Client: The target is a barstar (barnase inhibitor) domain-containing protein from Winkia, possibly one domain of a longer chain: MDIISRQFFPHLEGRVVENIWPYLTGEYQKIVNFDASVGEFWDAMGSALEGASVAGYRVPEELLKAVEEECDDLSYAPDSIDRWIATRFLDKIRAFDDVPASVS
The starting binder is an 87-residue minibinder with three helices: GDAEAVRILREAEREAHDIFLALKAEFLEGLRQSEDTAEIVAEAAAILREVQEIVDEIFDVVLADPGVSEEQKAKFRKKQAARRRNQ

Backbone model:
């Protein structure tokens, strides 16, 4: 990943992408990097969440809740594309089993 | 007024995001075809930088408009700050 610092990613998007990154396929890593390289960090986070849902990776609940809270803080309408980008895979991700602590 | 300013900004943001999605579709097609996408990425970055400058100018216009309430301007500033978080 080329950009994971607060200087380039907003704090939440960076935390989410950094957490998911090791579990993404190379193709999803390229998609996340495309979004980030053109300054679309919200979409980059959405692409990472999509990649997590494909990989079967259970993102930590604190991050999933933070994503939902940020949608509310940014006043995204229930049917807006920005809320859809962030939330469409959250239920699927929540259904996965947690990753064992010995995975590194 | 407030409603017109909201409509103008919403339309500008929608158009900017549509341009991004179109450029992303070209990138995704290049990935699917196993093409070198470096030129697509560089071109997209240049185009989107220009688009974001235009959107920023539209925000400046509505924030300077005395016909827009201060309450509505506060909402626009919050949205502008969220956009800057994507830089």
Where does the binder sit on the target?

Consultant: Mostly on target helices, with a few loop residues at the edge. The site mixes nonpolar side chains (I31, F34, V38, F41, I81) with many acidic ones (E27, D35, E40, D43, E70, D73, D79, D82). Binder helix 1 does most of the work. F20 packs among target D35, V38, E40 and D43; K24 forms a salt bridge with D35; F27 packs on K30, I31 and F34; H17 hydrogen-bonds to D43. Helix 2 adds V41, A44 and L48 against F34 and V38, and helix 3 covers the edge. None of this has been tested at the bench: the structures and the effects of the mutations alike come from a structure prediction model.

Client: Start with helices 1 and 2. If I introduce A3E and I47F, does binding go down?

Consultant: No, predicted binding holds steady, and the working design stays as it is. Neither binder position has a steady target contact before or after the change. The likely reason is simply distance: a new charge at 3 and a larger ring at 47 have little of the target to act on.

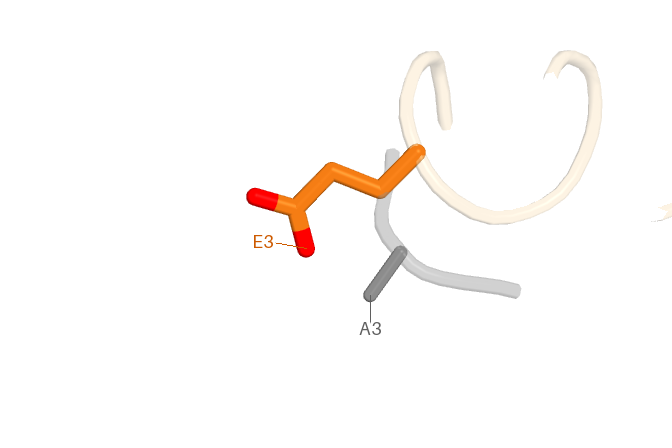
Close-up of A3E, with the old side chain in gray and the new one in orange; target residues would be blue, but none is close enough to be drawn. Each close-up shows one of several predicted models, with close polar atoms joined by dashes; some don't hold up in repeat predictions, and the text doesn't count them.

Client: Rate F27L with L31M, both on helix 1: helps, hurts, or neutral?

Consultant: Hurts, and by a large margin in the predictions, so neither is kept. F27 packs on target K30, I31 and F34, while L27 reaches only F34. M31 keeps the K30 contact of L31 and adds I31. The variant also gains a salt bridge from binder R10 to target D79, yet still ranks far lower. Leucine is smaller than phenylalanine and has no aromatic ring, so a poorly filled patch at 27 is a plausible cause, though the pair doesn't separate the two mutations.

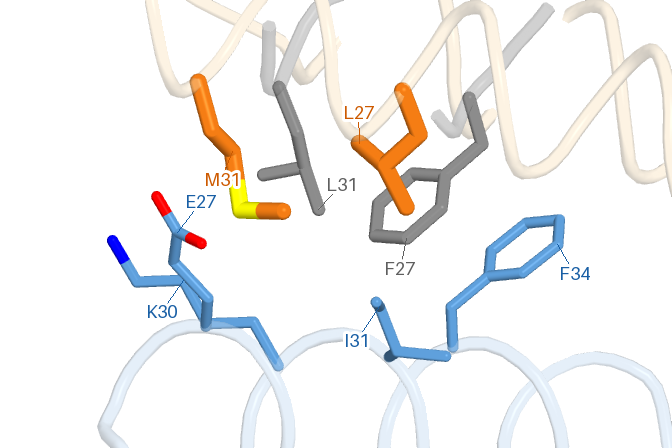
Close-up of F27L and L31M, with target residues E27, K30, I31 and F34.

Client: R10K on helix 1 and F76M on helix 3: keep or toss, binding-wise?

Consultant: Keep; predicted binding improves, and both mutations join the working design. The contacts don't say why. Neither position steadily touches the target before or after, and the only listed change is a loss, as binder N86 no longer packs on target F41. R10K preserves the positive charge, and F76M swaps one nonpolar side chain for another.

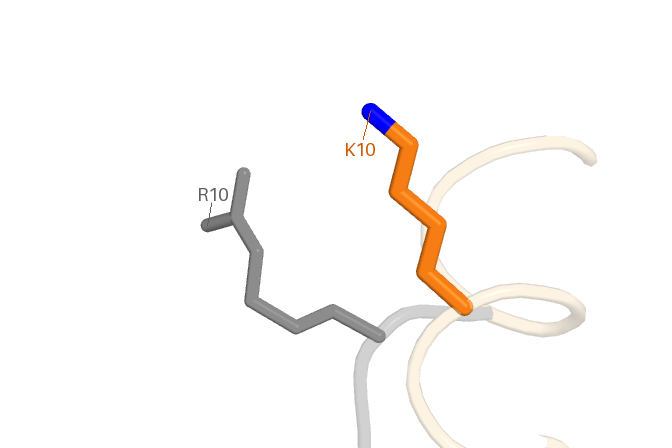
Close-up of R10K, with no target residue close enough to be drawn.

Client: Now helix 2. If I introduce V41T and Q52N, does binding go down?

Consultant: No, it goes up in the predictions, and both are carried forward. T41 still packs on target F34, as V41 does, and position 52 stays clear of the target. The binder's pose shifts, however. H17 now packs on D43 as well as hydrogen-bonding to it, L31 trades K30 for E27, and the N86 side chain hydrogen-bonds to the backbone of G39. R85 lets go of P10. Threonine is close to valine in size, which may be why the F34 contact survives, but the gain can't be assigned to either mutation.

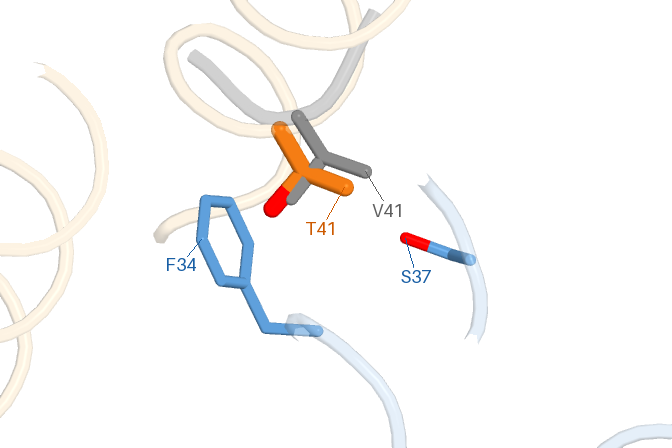
Close-up of V41T, with target residues F34 and S37.

Client: Rate F20Y with L48F: helps, hurts, or neutral?

Consultant: Hurts; the predicted drop is large, and the working design is unchanged. F20 packs on target F34, D35, V38, E40 and D43. Y20 gains hydrogen bonds to D35 and D43 but gives up its packing on F34 and D35. F48 stays on V38, as L48 does. Nearby, H17 loses its contacts with D43 and I81. One possible reading is that the added hydroxyl and the larger ring at 48 disturb a close fit, and that the new hydrogen bonds don't repay the cost.

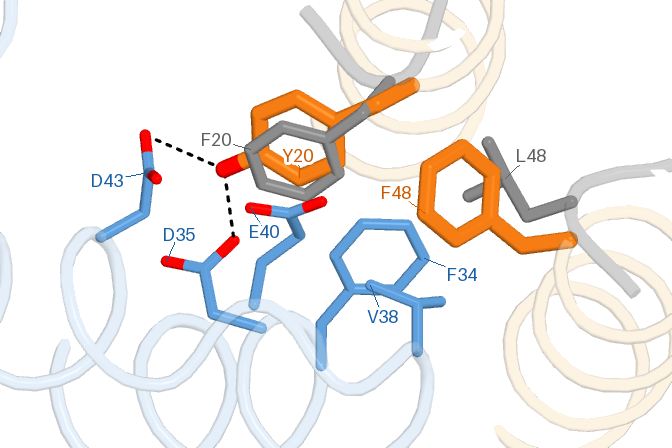
Close-up of F20Y and L48F, with target residues F34, D35, V38, E40 and D43.

Client: K24Y on helix 1 and A45E on helix 2: keep or toss?

Consultant: Toss; predicted binding worsens sharply. In the working design K24 packs on target F34 and D35, forms a salt bridge with D35 and hydrogen-bonds to S47, while A45 only grazes V38. For the variant, the model can't place the binder reliably, so there are no new contacts to interpret. Charge offers a reasonable inference: tyrosine can't replace lysine's salt bridge, and E45 adds a negative charge facing an acidic target.

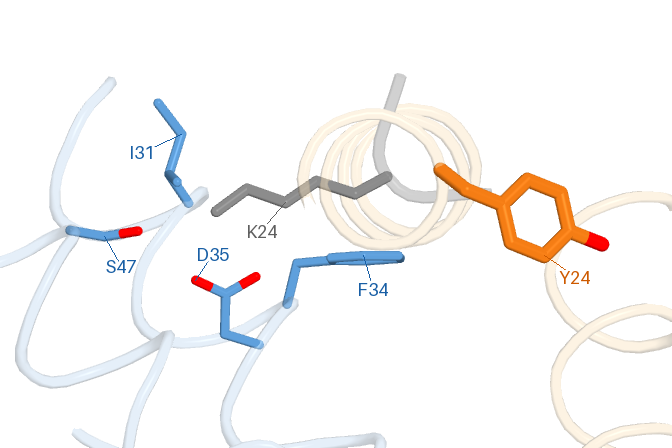
Close-up of K24Y, with the variant laid onto the earlier design's pose and target residues I31, F34, D35 and S47.

Client: If I introduce L21V and L31V, both trimming helix 1, does binding go down?

Consultant: Yes, it drops a long way in the predictions, and both are left out. L31 packs on target E27 and I31; V31 has no steady contact. L21 sits at the fringe near D43, and V21 loses even that. H17 swaps its packing on D43 for I85, and K24 no longer packs on D35. Valine is shorter than leucine, so it probably falls short of the target at 31, although L21V may contribute too.

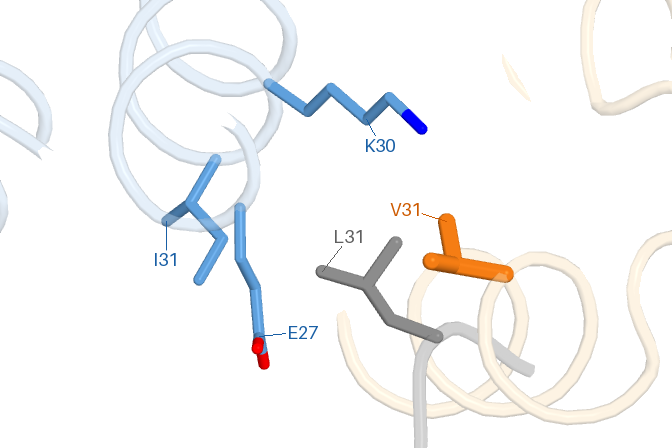
Close-up of L31V, with target residues E27, K30 and I31.

Client: Rate F20H with L31H: helps, hurts, or neutral?

Consultant: Hurts, according to the predictions, and the working design stands. H20 hydrogen-bonds to target D35 and D43 but no longer packs on F34 or V38. H31 touches K30 in place of E27 and I31. The pose shifts, and although K10 gains a salt bridge with D79, H17 loses its contacts with D43. Histidine is more polar than either residue it replaces, so it is likely a weaker match for the nonpolar parts of this surface.

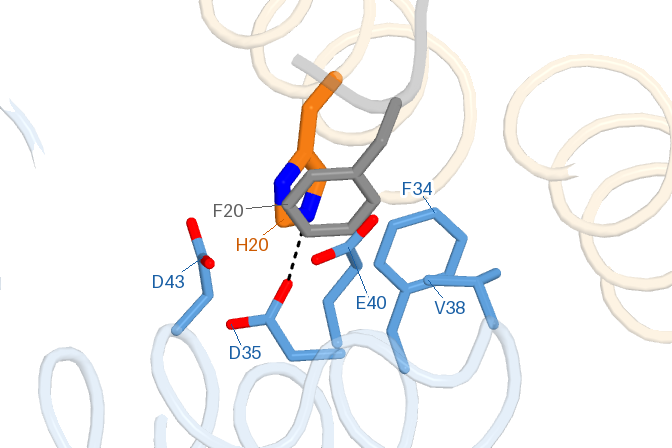
Close-up of F20H, with target residues F34, D35, V38, E40 and D43.

Client: T41F on helix 2 and N86Y near the end of helix 3: keep or toss?

Consultant: Toss; predicted binding falls by a large margin. That is not obvious from the contacts. Binder F41 packs on target F34 and adds S37, and Y86 packs on F8, G39 and F41. What disappears is the hydrogen bond from the N86 side chain to the backbone of G39, along with L31's contact with E27. Perhaps two bulky rings crowd the interface, but the contact changes alone don't account for so large a drop.

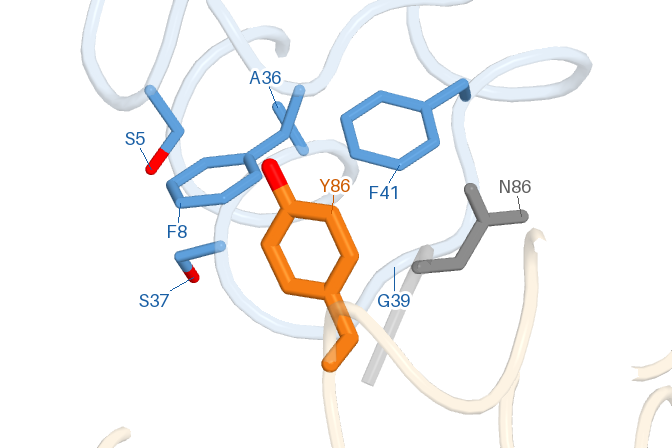
Close-up of N86Y, with target residues S5, F8, A36, S37, G39 and F41.

Client: If I introduce E26R on helix 1 and Q72M on helix 3, does binding go down?

Consultant: No, it goes up in the predictions, and both join the working design. R26 has no steady target contact, and M72 only grazes target Y76. The larger change is a shift in pose that brings helix 1 onto Y76: V6 and L9 pack there, and L9's backbone hydrogen-bonds to it. In exchange, H17 stops packing on D43, and L31 leaves E27 and I31. Replacing a negative charge with a positive one may suit such an acidic target, but nothing here isolates E26R from Q72M.

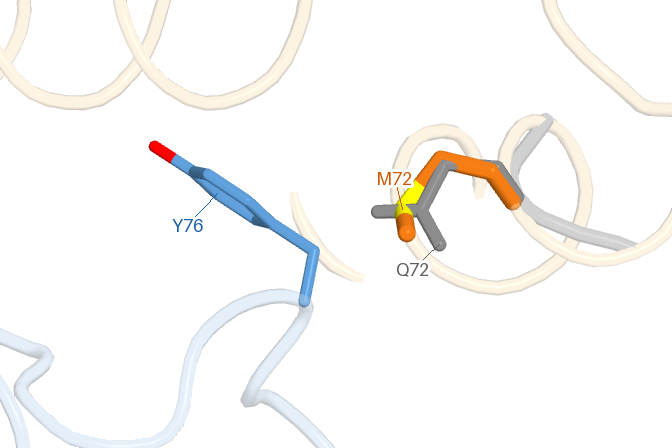
Close-up of Q72M, with the old binder laid onto the new pose and target residue Y76.

Client: With Y76 in play, rate L9W with E13M: helps, hurts, or neutral?

Consultant: Hurts; binding is predicted to weaken, and neither is kept. L9 packs on target Y76 and hydrogen-bonds to it through its backbone, and E13 also packs on and hydrogen-bonds to Y76. W9 and M13 have no steady contact. The pose shifts, and V6 and K10 lose Y76 as well. L31 regains I31, and K78's side chain hydrogen-bonds to the backbone of D73, without making up the difference. Tryptophan's bulk may not fit at 9, and methionine can't replace glutamate's charged, hydrogen-bonding group; the pair leaves both options open.

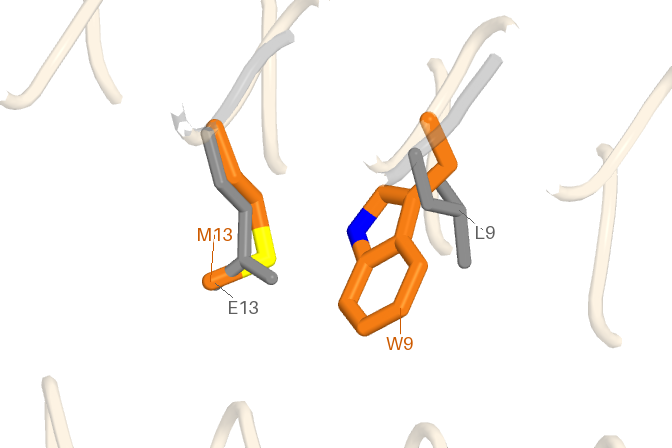
Close-up of L9W and E13M, with the old binder laid onto the new pose and no target residue close enough to be drawn.

Client: L9R and L48V: keep or toss?

Consultant: Toss; predicted binding worsens. R9 has none of L9's contacts with target Y76, and V6 and K10 lose that residue too. V48 only skims V38 and E40, where L48 packs on V38. L31 picks up E27 and I31, but the variant still ranks lower. A long charged chain is a poor substitute for leucine in nonpolar packing, and valine is a smaller one, so either mutation could plausibly contribute.

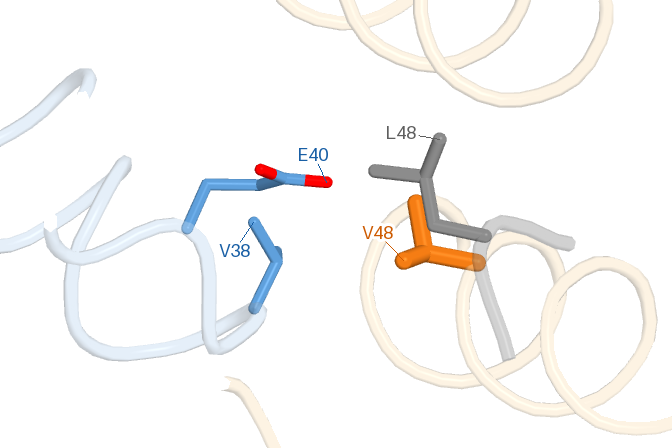
Close-up of L48V, with target residues V38 and E40.

Client: If I introduce F27R and N86R, does binding go down?

Consultant: Yes, the predictions show a drop, so the working design keeps F27 and N86. F27 packs on target K30, I31 and F34; R27 holds only F34. R86 hovers near G39 and D82, whereas N86 packs on F41. Binder A44 also loses F34. N52 gains a hydrogen bond to E40 and K79 packs on L74, but the ranking still falls. Arginine brings charge where an aromatic ring packs, which probably suits the nonpolar part of this patch less well.

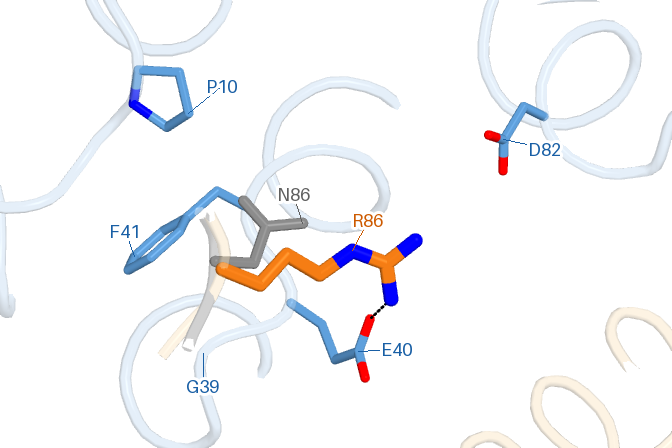
Close-up of N86R, with target residues P10, G39, E40, F41 and D82.

Client: Rate L9M with F20D: helps, hurts, or neutral?

Consultant: Hurts, with a large predicted loss. M9 keeps both the packing on target Y76 and the backbone hydrogen bond, so the contacts show no damage there. At 20, the ring's packing on D35, V38, E40 and D43 gives way to an aspartate close to three acidic residues: D35, E40 and D43. H17 also loses its hydrogen bond to D43. Repulsion between like charges is the likeliest explanation, though L9M isn't tested alone.

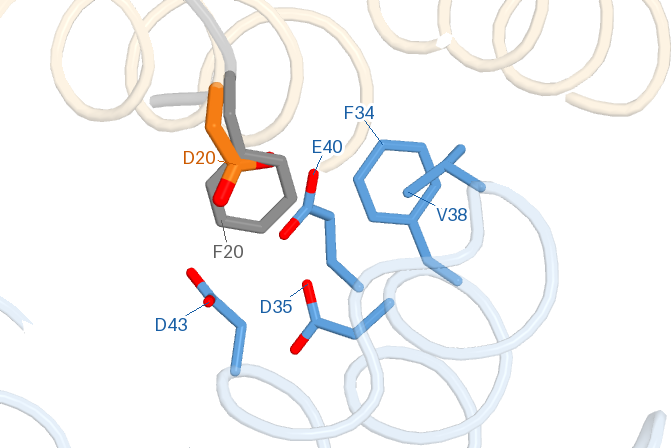
Close-up of F20D, with target residues F34, D35, V38, E40 and D43.

Client: F27Y and A45K: keep or toss?

Consultant: Either. Predicted binding is essentially unaffected, so the working design stays as it is. Y27 keeps target F34 but gives up K30 and I31. K45 still packs on V38 and adds S37. Tyrosine retains the aromatic ring, which may be why this change is tolerated, though a small loss at one position could be hidden by a small gain at the other.

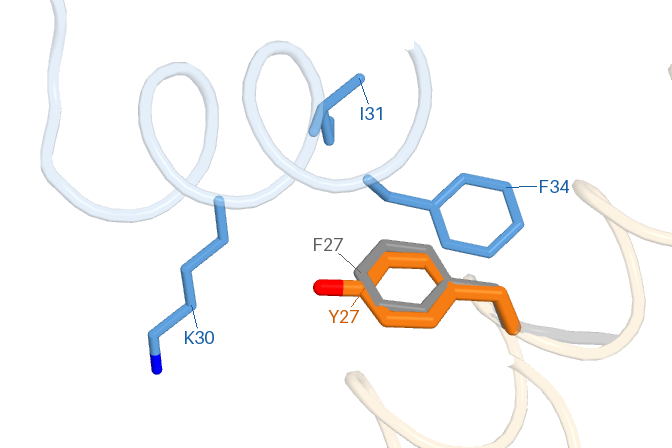
Close-up of F27Y, with target residues K30, I31 and F34.

Client: If I introduce E13Y and A45M, does binding go down?

Consultant: Yes, predicted binding drops, and both are dropped. Y13 loses E13's packing and hydrogen bond on target Y76. M45 packs on S37 in place of V38. The pose shifts, taking V6 and L9 off Y76, while L31 returns to E27 and I31. Tyrosine lacks glutamate's negative charge and is bulkier, so it may not fit the same role beside Y76, but A45M could also be responsible.

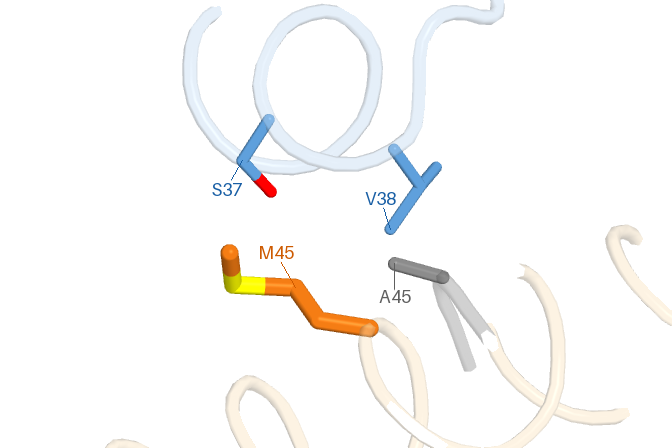
Close-up of A45M, with target residues S37 and V38.

Client: Rate L31Q with A44S: helps, hurts, or neutral?

Consultant: Hurts, in the predictions, and neither is kept. Locally Q31 looks busy: it packs on target E27 and I31, and its side chain hydrogen-bonds to the backbone of E27, where L31 packs on K30. S44 stays on F34. But the pose shifts, and V6 and L9 lose Y76. Both mutations add polarity to positions that make nonpolar contacts, which may be unfavorable, and the local gains don't offset the change elsewhere.

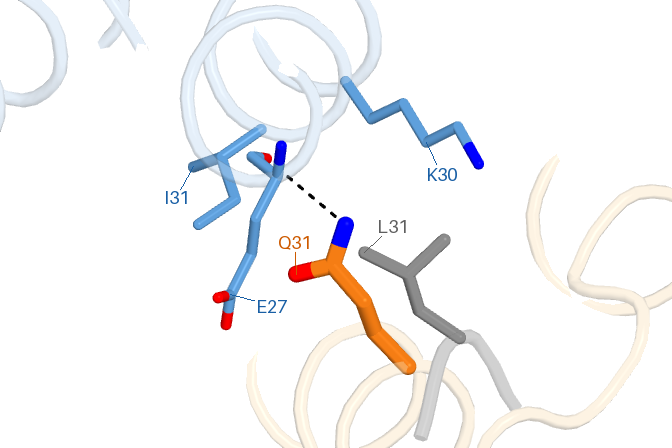
Close-up of L31Q, with target residues E27, K30 and I31.

Client: Which design ranks best overall, then?

Consultant: The working design with R10K, F76M, V41T, Q52N, E26R and Q72M, which is predicted to bind far better than the start.
Best design: GDAEAVRILKEAEREAHDIFLALKARFLEGLRQSEDTAEITAEAAAILREVNEIVDEIFDVVLADPGVSEEMKAKMRKKQAARRRNQ
Its pose is predicted with confidence. K10 and M76, which had no steady contact when introduced, now both pack on target Y76, and K10 also forms a salt bridge with D79.

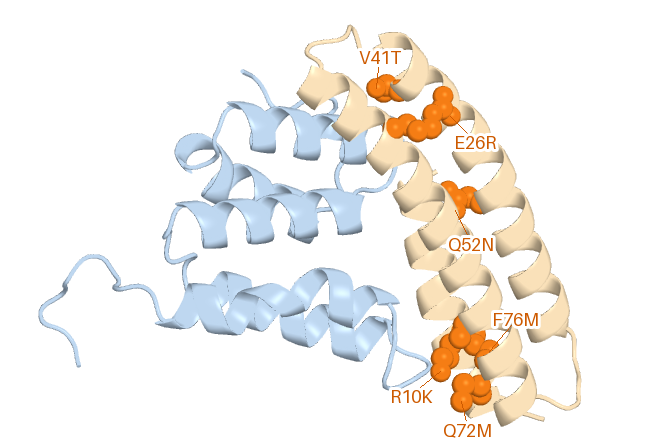
The whole final complex, with the target in pale blue, the binder in pale orange, and the side chains that differ from the start as orange spheres.

Client: So what does this target want from a binder?

Consultant: The predictions favor a nonpolar core with positive charge around it. At 20, keep phenylalanine against D35, V38, E40 and D43: tyrosine, histidine and aspartate all came in variants that ranked lower. At 27, keep an aromatic ring; tyrosine was tolerated, while leucine and arginine came with losses. At 31, leucine is the safest choice, since methionine, valine, histidine and glutamine all appeared in weaker variants. The same holds at 48, where phenylalanine and valine did. Each of these came with a partner mutation, so the lessons are strong hints, not proofs.

Around that core, lysines suit the acidic surface: K24 with D35, K10 with D79, K78 with D73 and K79 with D82. Only K24 was replaced, and A45E came with it. Y76 favors a cluster of V6, L9, K10, E13, K75 and M76. Tryptophan or arginine at 9, and methionine or tyrosine at 13, came with the loss of contacts there; methionine at 9 kept them, but its own effect is unknown. Threonine serves well at 41, and asparagine at 86 looks safer than tyrosine or arginine.

Avoid negative charge facing D35, E40 and D43, and be wary of bulky additions on helix 2. Don't judge a mutation by new hydrogen bonds alone, because several variants gained them and still ranked lower.